Target, a bacterial DUF2945 domain-containing protein: MSSFRAGDHVSWNAEAHRVTGFIIEICSADIDFNGLTHHATQHEPRYFIKPDNSDDIAIHSASALTKIDPGLL

Starting binder, a nanobody (VHH) of 115 residues: QVQLQESGGGLVQPGGSLRLSCAASGSIFNILLMGWYRQPPGKQREWVATILRAGYTSYADSVKGRFAISRDNAKNTVYLQMNDLKPEDTAVYYCNAFQDGVHSWGQGTQVTVSS

Backbone model:
Amino acid sequence: MSSFRAGDHVSWNAEAHRVTGFIIEICSADIDFNGLTHHATQHEPRYFIKPDNSDDIAIHSASALTKIDPGLL
Amino acid sequence: QVQLQESGGGLVQPGGSLRLSCAASGSIFNILLMGWYRQPPGKQREWVATILRAGYTSYADSVKGRFAISRDNAKNTVYLQMNDLKPEDTAVYYCNAFQDGVHSWGQGTQVTVSS
Repeated sequence: MSSFRAGDHVSWNAEAHRVTGFIIEICSADIDFNGLTHHATQHEPRYFIKPDNSDDIAIHSASALTKIDPGLL
Repeated sequence: QVQLQESGGGLVQPGGSLRLSCAASGSIFNILLMGWYRQPPGKQREWVATILRAGYTSYADSVKGRFAISRDNAKNTVYLQMNDLKPEDTAVYYCNAFQDGVHSWGQGTQVTVSS
């Protein structure tokens, strides 16, 4: 059960490195972002993420994301 | 259902500056993003800049460091500050807004950079 929401801390792979950031927006419809069309539905939304170490907003599906729980070791 | 009106275009010399504005009207409740596209003469329309509701911005490589997008959510208005203008910036500039699964477009404003 992959349920993500705004404010979640997440990680994903970029250029063979783990990158982290916070979800800032969720979109459940097709959207043009930065000149590219991103397909989304209510079942398969797209997540806008502010990376911790970049101002370049990332956009991913749930399958690319892992929730970071600060209570886990 | 969202209407957009651009303004601020004109004729400017190379190295000059212009500030474009785009006001949204109609049925407005939550515009997720606003942005600018442009269509140079004889070319396809291309993306220029995007600003999210939360203020995060992104730019095409060709305008980074020269253009700045900003947004006044209270006025439902997006701005494009264009500095160090070059002849290749000549285009019709189109405003875009995304709300409730729908992109809306303005009719465009002409920017001409020429000596």

The site lay on the target's strands and loops from I24 to G35, together with Q42, F48, K50, D55 and I57. It mixed nonpolar side chains, such as I24, I31, F33, F48 and I57, with acidic ones, such as E25, D30 and D32. The nanobody reached it with all three CDR loops and part of its framework. Residues are numbered sequentially along each chain, without an antibody numbering scheme.

All structures and changes in binding described here were predicted by computation, and none was measured. Each step introduced mutations into the template, the best design up to that point, and was compared with it.

## Step 1: T50H + R53K + Y56M

All three mutations fell in CDR2. Binder T50 had rested on target F33 and hydrogen-bonded to N34, R53 had formed a salt bridge with target E25, and Y56 had lain against target I24, K50 and I57.

The variant was predicted to bind worse, and the starting design remained the template. The complex could not be modelled reliably, so the new contacts were unknown. A bulkier residue at 50, a different cation at 53 or the missing ring at 56 could each have contributed.

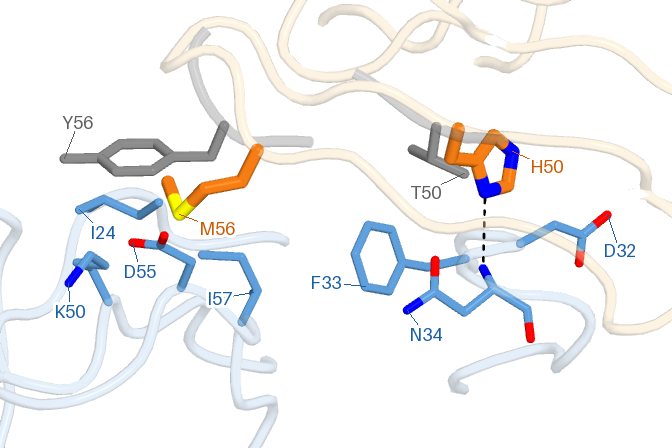
Y56M and T50H near target I24, F33, N34, K50 and I57, with old side chains in gray, new ones in orange and target residues in blue. The close-ups each come from a single predicted structure, whose polar contacts are dashed; some don't hold up in repeat predictions, and the text doesn't count them.

## Step 2: G101T

Binder G101, in CDR3, had only grazed target A29 and D30. Replacing it with threonine was predicted to be neutral, and the template was unchanged. The new side chain settled against A29, but this small contact at the edge of the site apparently added little.

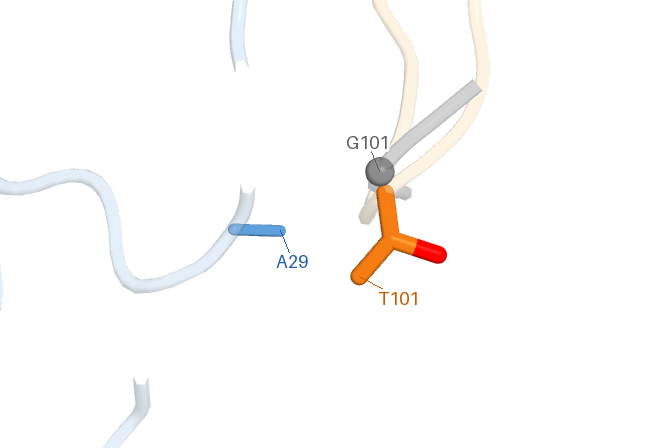
G101T beside target A29.

## Step 3: A54Q

In CDR2, binder A54 had made no lasting contact with the target. With glutamine there, predicted binding was stronger, and the variant became the template.

Q54 hydrogen-bonded to the backbone of target I24, and both lay against and hydrogen-bonded to E25. Glutamine reaches much farther than alanine, and its amide can donate and accept hydrogen bonds. It probably helped by engaging polar groups on the target strand from a position that had no contact to lose.

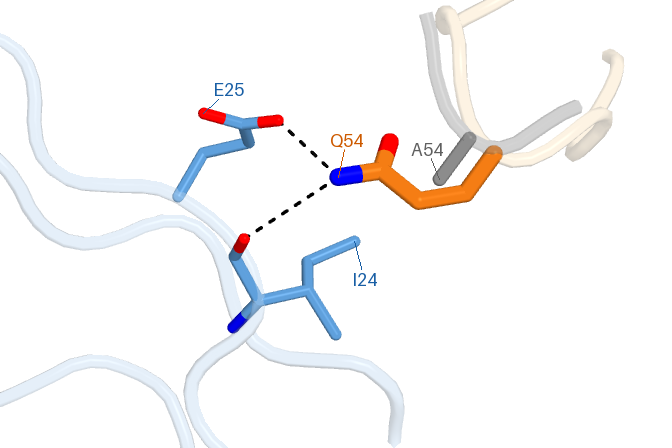
A54Q with target I24 and E25.

## Step 4: R53L + T57V

Binder R53 had supplied the salt bridge to target E25, while T57 had only brushed target D55. Together the mutations were predicted to be strongly deleterious, and neither was kept.

L53 found no stable partner, and the neighboring Q54 no longer lay against E25. V57 stayed as marginal as the threonine. Leucine cannot pair with a carboxylate, so the lost salt bridge was a plausible cause, although this step did not separate the two mutations.

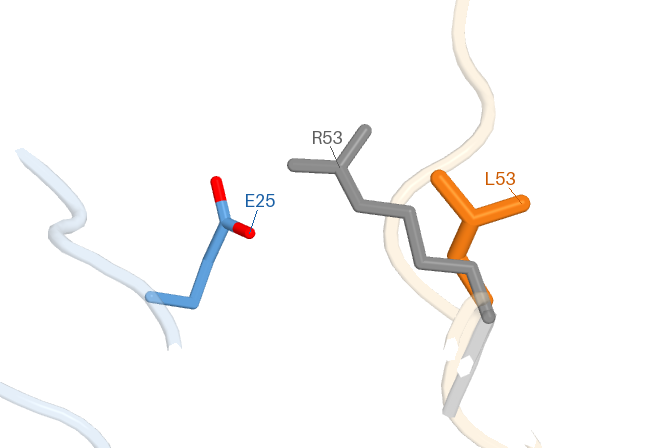
R53L next to target E25.

## Step 5: L32N

Binder L32, in CDR1, had leaned on target E25. Asparagine in its place was expected to hurt binding badly, so leucine stayed.

N32 formed a hydrogen bond to E25, and binder L33 and Y37 gained contacts with target F48 and D32, respectively. However, binder T50 lost its bond to N34, L52 left I57, and H103 left I31. Burying an amide means stripping it of water, and the new bond probably did not make up for that cost and the loss of leucine's nonpolar surface.

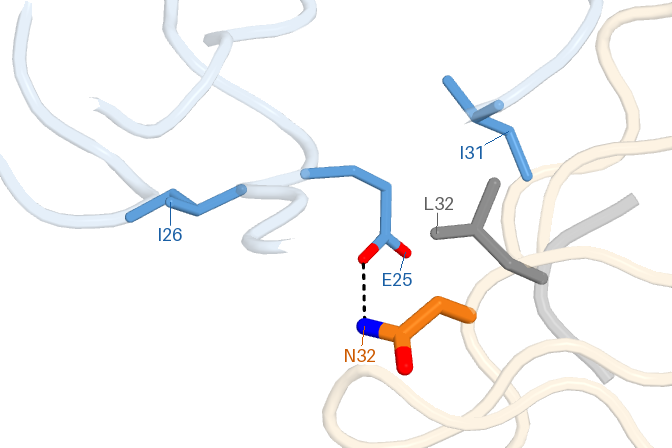
L32N among target E25, I26 and I31.

## Step 6: L33A + F98V

These mutations shortened two nonpolar side chains. Binder L33 had contacted target I31, and F98, in CDR3, had covered target C27, D30 and I31. The pair was predicted to be beneficial and joined A54Q in the template.

A33 and V98 made only faint contact with the target, but the interface shifted around them. Binder L32 reached target C27, and framework Y37 met D32 and hydrogen-bonded to it. Binder W47 and T50 lost their contacts with N34, and L52 lost I57. Less bulk near I31 may have let the proteins sit together more comfortably. The Y37 contacts had also appeared in step 5, so they did not explain the gain alone, and neither mutation could be credited separately.

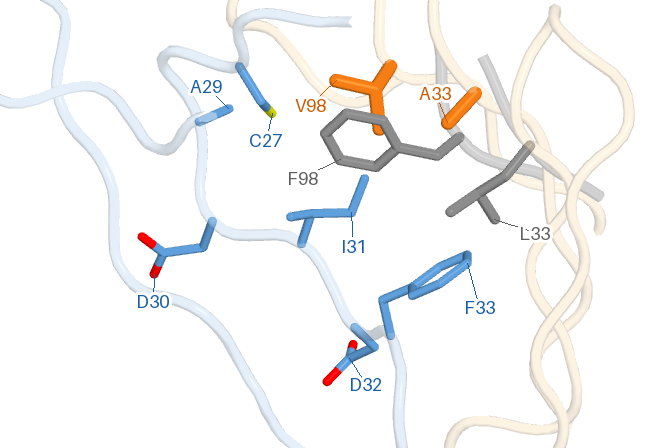
F98V and L33A facing target C27, D30, I31 and nearby residues.

## Step 7: L32M + R53K + Y56F

Three conservative mutations were combined. Binder L32 had touched target E25 and C27, R53 had paired with E25, and Y56 had spanned target I24, K50, D55 and I57. Predicted binding was weaker, and the template stood.

Most contacts survived: M32 added target F48, K53 kept the salt bridge, and F56 lost only D55. The missing tyrosine hydroxyl or the greater flexibility of methionine might have mattered, but the contacts gave no clear explanation.

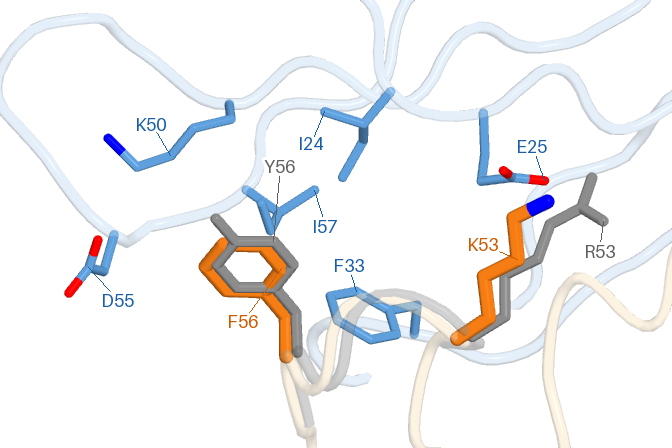
Y56F and R53K with target I24, E25, K50, D55 and I57.

## Step 8: Y56N

Here binder Y56, which lay across target I24, K50, D55 and I57, was changed alone. The variant was predicted to bind far worse and was discarded.

N56 retained only the contact with I57. A tyrosine ring offers a broad face to isoleucines and to the aliphatic stem of a lysine, and asparagine was probably too short and polar to cover that surface.

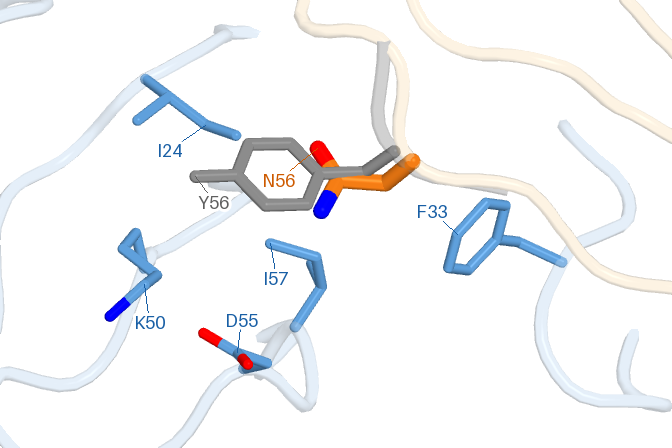
Y56N opposite target I24, K50, D55 and I57.

## Step 9: T57V

In this template, binder T57 had made only glancing contact with target F33. The mutation to valine was predicted to be harmless, though no improvement, and was not adopted.

V57 was equally peripheral, and binder Y56 lost its contact with target K50. Valine resembles threonine in shape, and the hydroxyl seemed dispensable. Although the template had since changed, this result pointed to R53L as the likely source of the predicted loss in step 4.

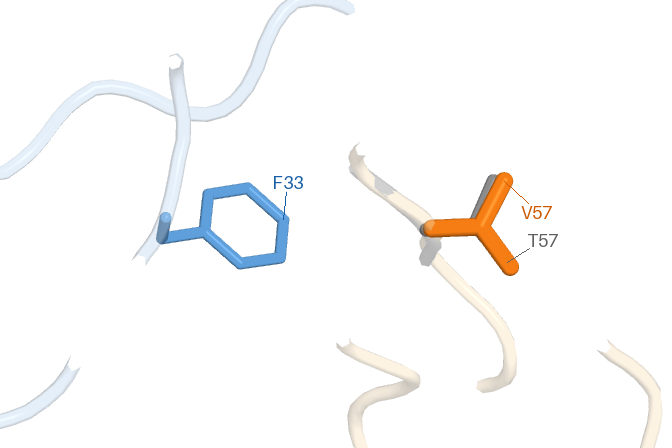
T57V near target F33.

## Step 10: L32K + T50V

Binder L32 had rested on target E25 and C27. T50 had contacted target F33 and, in this template, hydrogen-bonded to the backbone of D32. The combination was predicted to be very harmful and was rejected.

No trustworthy bound arrangement emerged. Lysine brought a charge to a partly nonpolar contact, and valine lacked the hydroxyl of T50, so either might have been responsible.

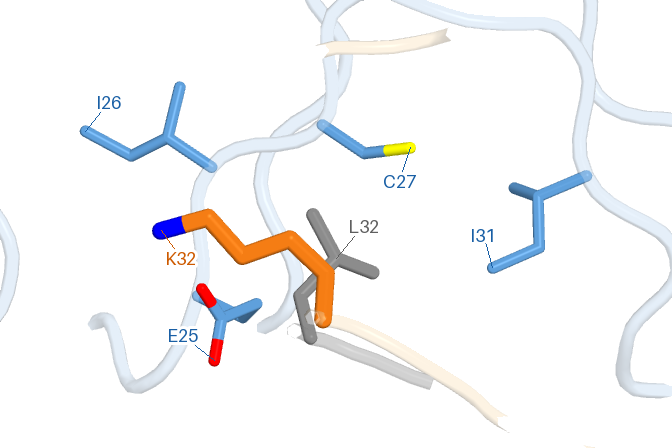
L32K, with the variant laid onto the template's pose, near target E25, I26, C27 and I31.

## Step 11: L52F + H103R

Binder L52 had nestled against target F33 and F48, and H103 had hydrogen-bonded to the backbone of target D30. With both enlarged, predicted binding was much weaker, and the template was retained.

The position of the nanobody on the target was again uncertain. Phenylalanine may have crowded the two target rings, or arginine may have fitted poorly near D30, but the evidence could not distinguish these possibilities.

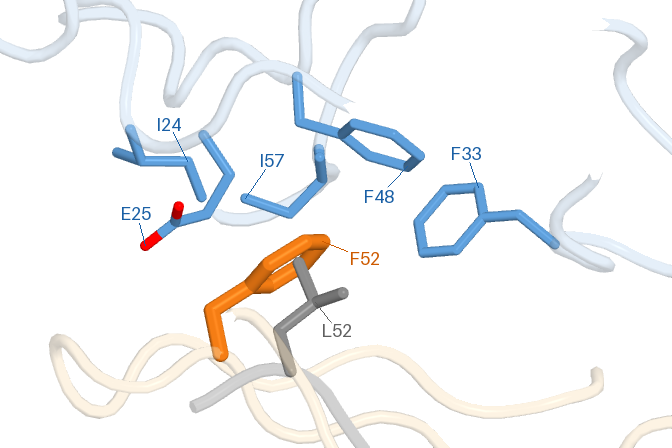
L52F among target I24, F33, F48 and I57.

## Step 12: L32R

This mutation put a positive charge in place of binder L32, which had touched target E25 and C27. It was expected to hurt binding and was not carried forward.

R32 did form a salt bridge with E25, and the backbone of binder G101 gained a hydrogen bond to target S28, but the contact with C27 disappeared. Since R53 already paired with E25, a second cation may have offered little. As with asparagine, a polar interaction seemed a poor exchange for the fit of leucine.

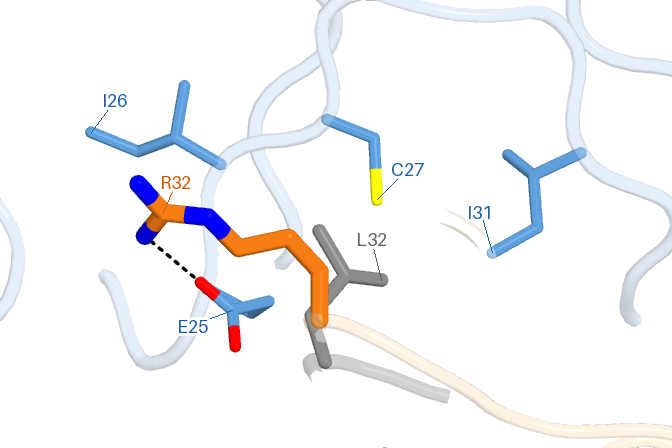
L32R with target E25, I26, C27 and I31.

## Step 13: Y56K + T57E

Two adjacent binder residues became charged: Y56, which had covered target I24, K50, D55 and I57, and T57, which had skimmed F33. The variant was predicted to bind much worse, leaving the template as it was.

K56 hydrogen-bonded to the backbone of D55 and touched D55 and I57, but lost I24 and K50. E57 remained marginal. Binder L52 regained I57, while Q54 lost its bond to the I24 backbone. The result was consistent with a need for the ring at 56, though the added glutamate could also have contributed.

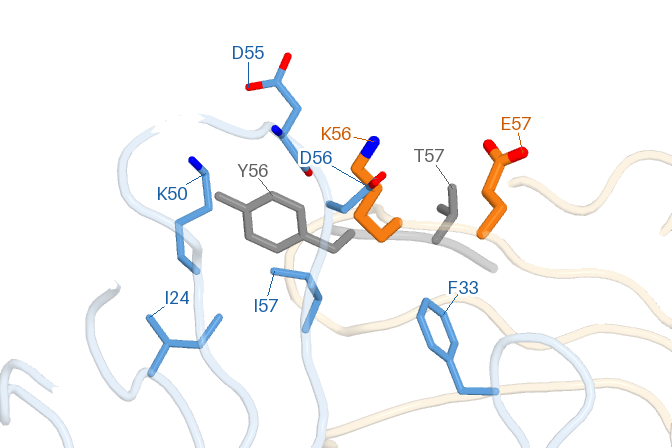
Y56K and T57E near target I24, F33, K50, D55 and I57.

## Step 14: L52I + T57V + G101T

Binder L52 had sat against target F33 and F48. T57 had lightly touched F33, and G101 had been at the fringe of target S28 and A29. These mutations were predicted to be helpful together, and all three entered the template.

I52 kept both aromatic partners, V57 stayed peripheral, and T101 brushed S28, A29 and Q42. Binder Y56 lost K50. The contacts therefore did not explain the gain. T57V and G101T had each appeared neutral in earlier steps, which hinted at a better fit for isoleucine, but L52I was never tested alone and the effect may have been joint.

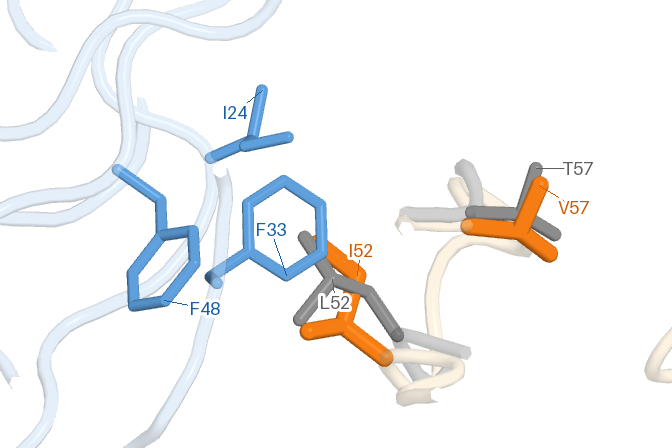
L52I and T57V with target I24, F33 and F48.

## Step 15: D100S + H103Y

In CDR3, binder D100 had hardly contacted target S28 and A29, while H103 had bonded to the backbone of D30. The pair was predicted to be deleterious and was dropped.

S100 made a backbone-to-backbone hydrogen bond with A29, and Y103 kept the bond to D30 while lying against A29 and D30. These added contacts did not account for the weaker predicted binding.

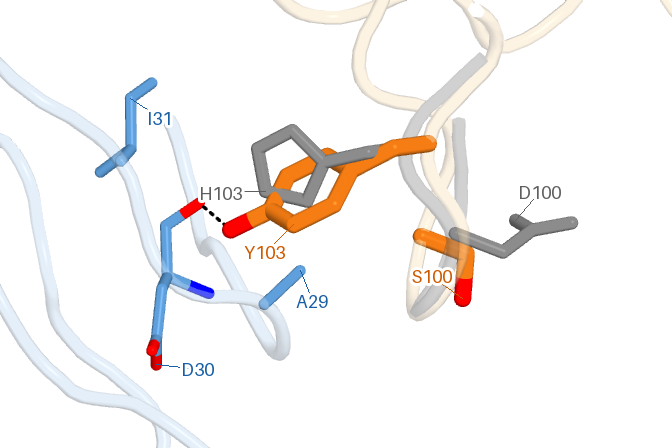
H103Y and D100S beside target A29, D30 and I31.

## Step 16: T50E + I52M + R53I

Binder T50 had engaged target F33 and the D32 backbone, I52 had contacted F33 and F48, and R53 had paired with E25. Changing all three was expected to hurt severely, and the template did not change.

No dependable model of the complex was obtained. Isoleucine could not supply the salt bridge, and glutamate would have brought a negative charge near target D32, but the contribution of each mutation remained unknown.

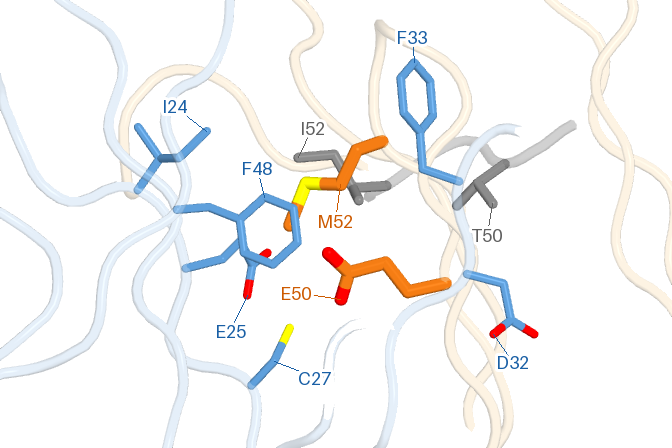
I52M and T50E near target D32, F33, F48 and neighboring residues.

## Step 17: L32N + I52T + Y56W

Binder L32 had lain on target E25 and C27, I52 on F33 and F48, and Y56 on I24 and I57. Predicted binding fell sharply with these mutations, and none was kept.

N32 contacted E25, C27 and F48 and hydrogen-bonded to E25 and the I26 backbone. W56 spread over I24, F33, K50 and I57 and bonded to the D55 backbone. Binder A33, W47 and R53 also gained contacts, but T52 lost F48, and Q54 lost its bond to I24. L32N had already been predicted to be harmful alone, and making 52 polar as well may have outweighed the extra contacts. The effect of tryptophan itself was unresolved.

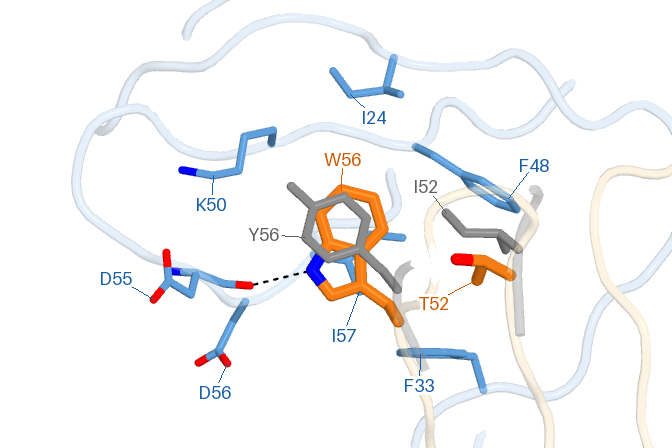
Y56W and I52T among target I24, F33, F48, K50, D55 and I57.

## The resulting design

The best design came from step 14 and carried L33A + L52I + A54Q + T57V + F98V + G101T. It was predicted to bind far better than the starting nanobody, and its interface was modelled with confidence.

Final sequence: QVQLQESGGGLVQPGGSLRLSCAASGSIFNILAMGWYRQPPGKQREWVATIIRQGYVSYADSVKGRFAISRDNAKNTVYLQMNDLKPEDTAVYYCNAVQDTVHSWGQGTQVTVSS

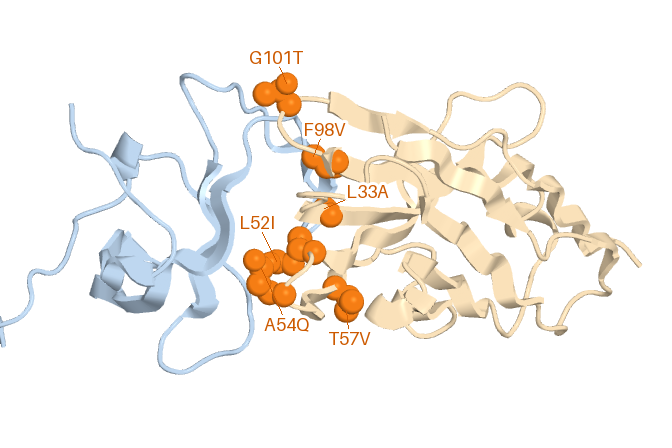
The whole final complex, with the target in pale blue, the binder in pale orange and the side chains that differ from the start as orange spheres.

## What the target asks of a binder

The predictions favored an interface centered on CDR2. Binder position 52 suited a branched aliphatic side chain against target F33 and F48, and position 56 suited tyrosine over I24 and I57. Around target E25, they favored arginine at 53 for the salt bridge, glutamine at 54 for hydrogen bonds to E25 and the I24 backbone, and leucine at 32 for nonpolar contact extending to C27.

Binder Y37, W47, T50 and S58 held the target's stretch from D32 to G35, and H103 bonded to the D30 backbone. None was mutated alone, but every variant that changed 50 or 103 was predicted to bind worse. Smaller side chains at 33 and 98 were favored as a pair, while 57 and 101 tolerated the modest changes tested singly.

The predictions argued against polar or charged residues at 32, loss of the positive charge at 53 and loss of the ring at 56. Added hydrogen bonds and salt bridges did not reliably improve predicted binding when they displaced a well-fitted nonpolar side chain. The clearest single gain came from placing a polar side chain where the binder had made no steady contact before.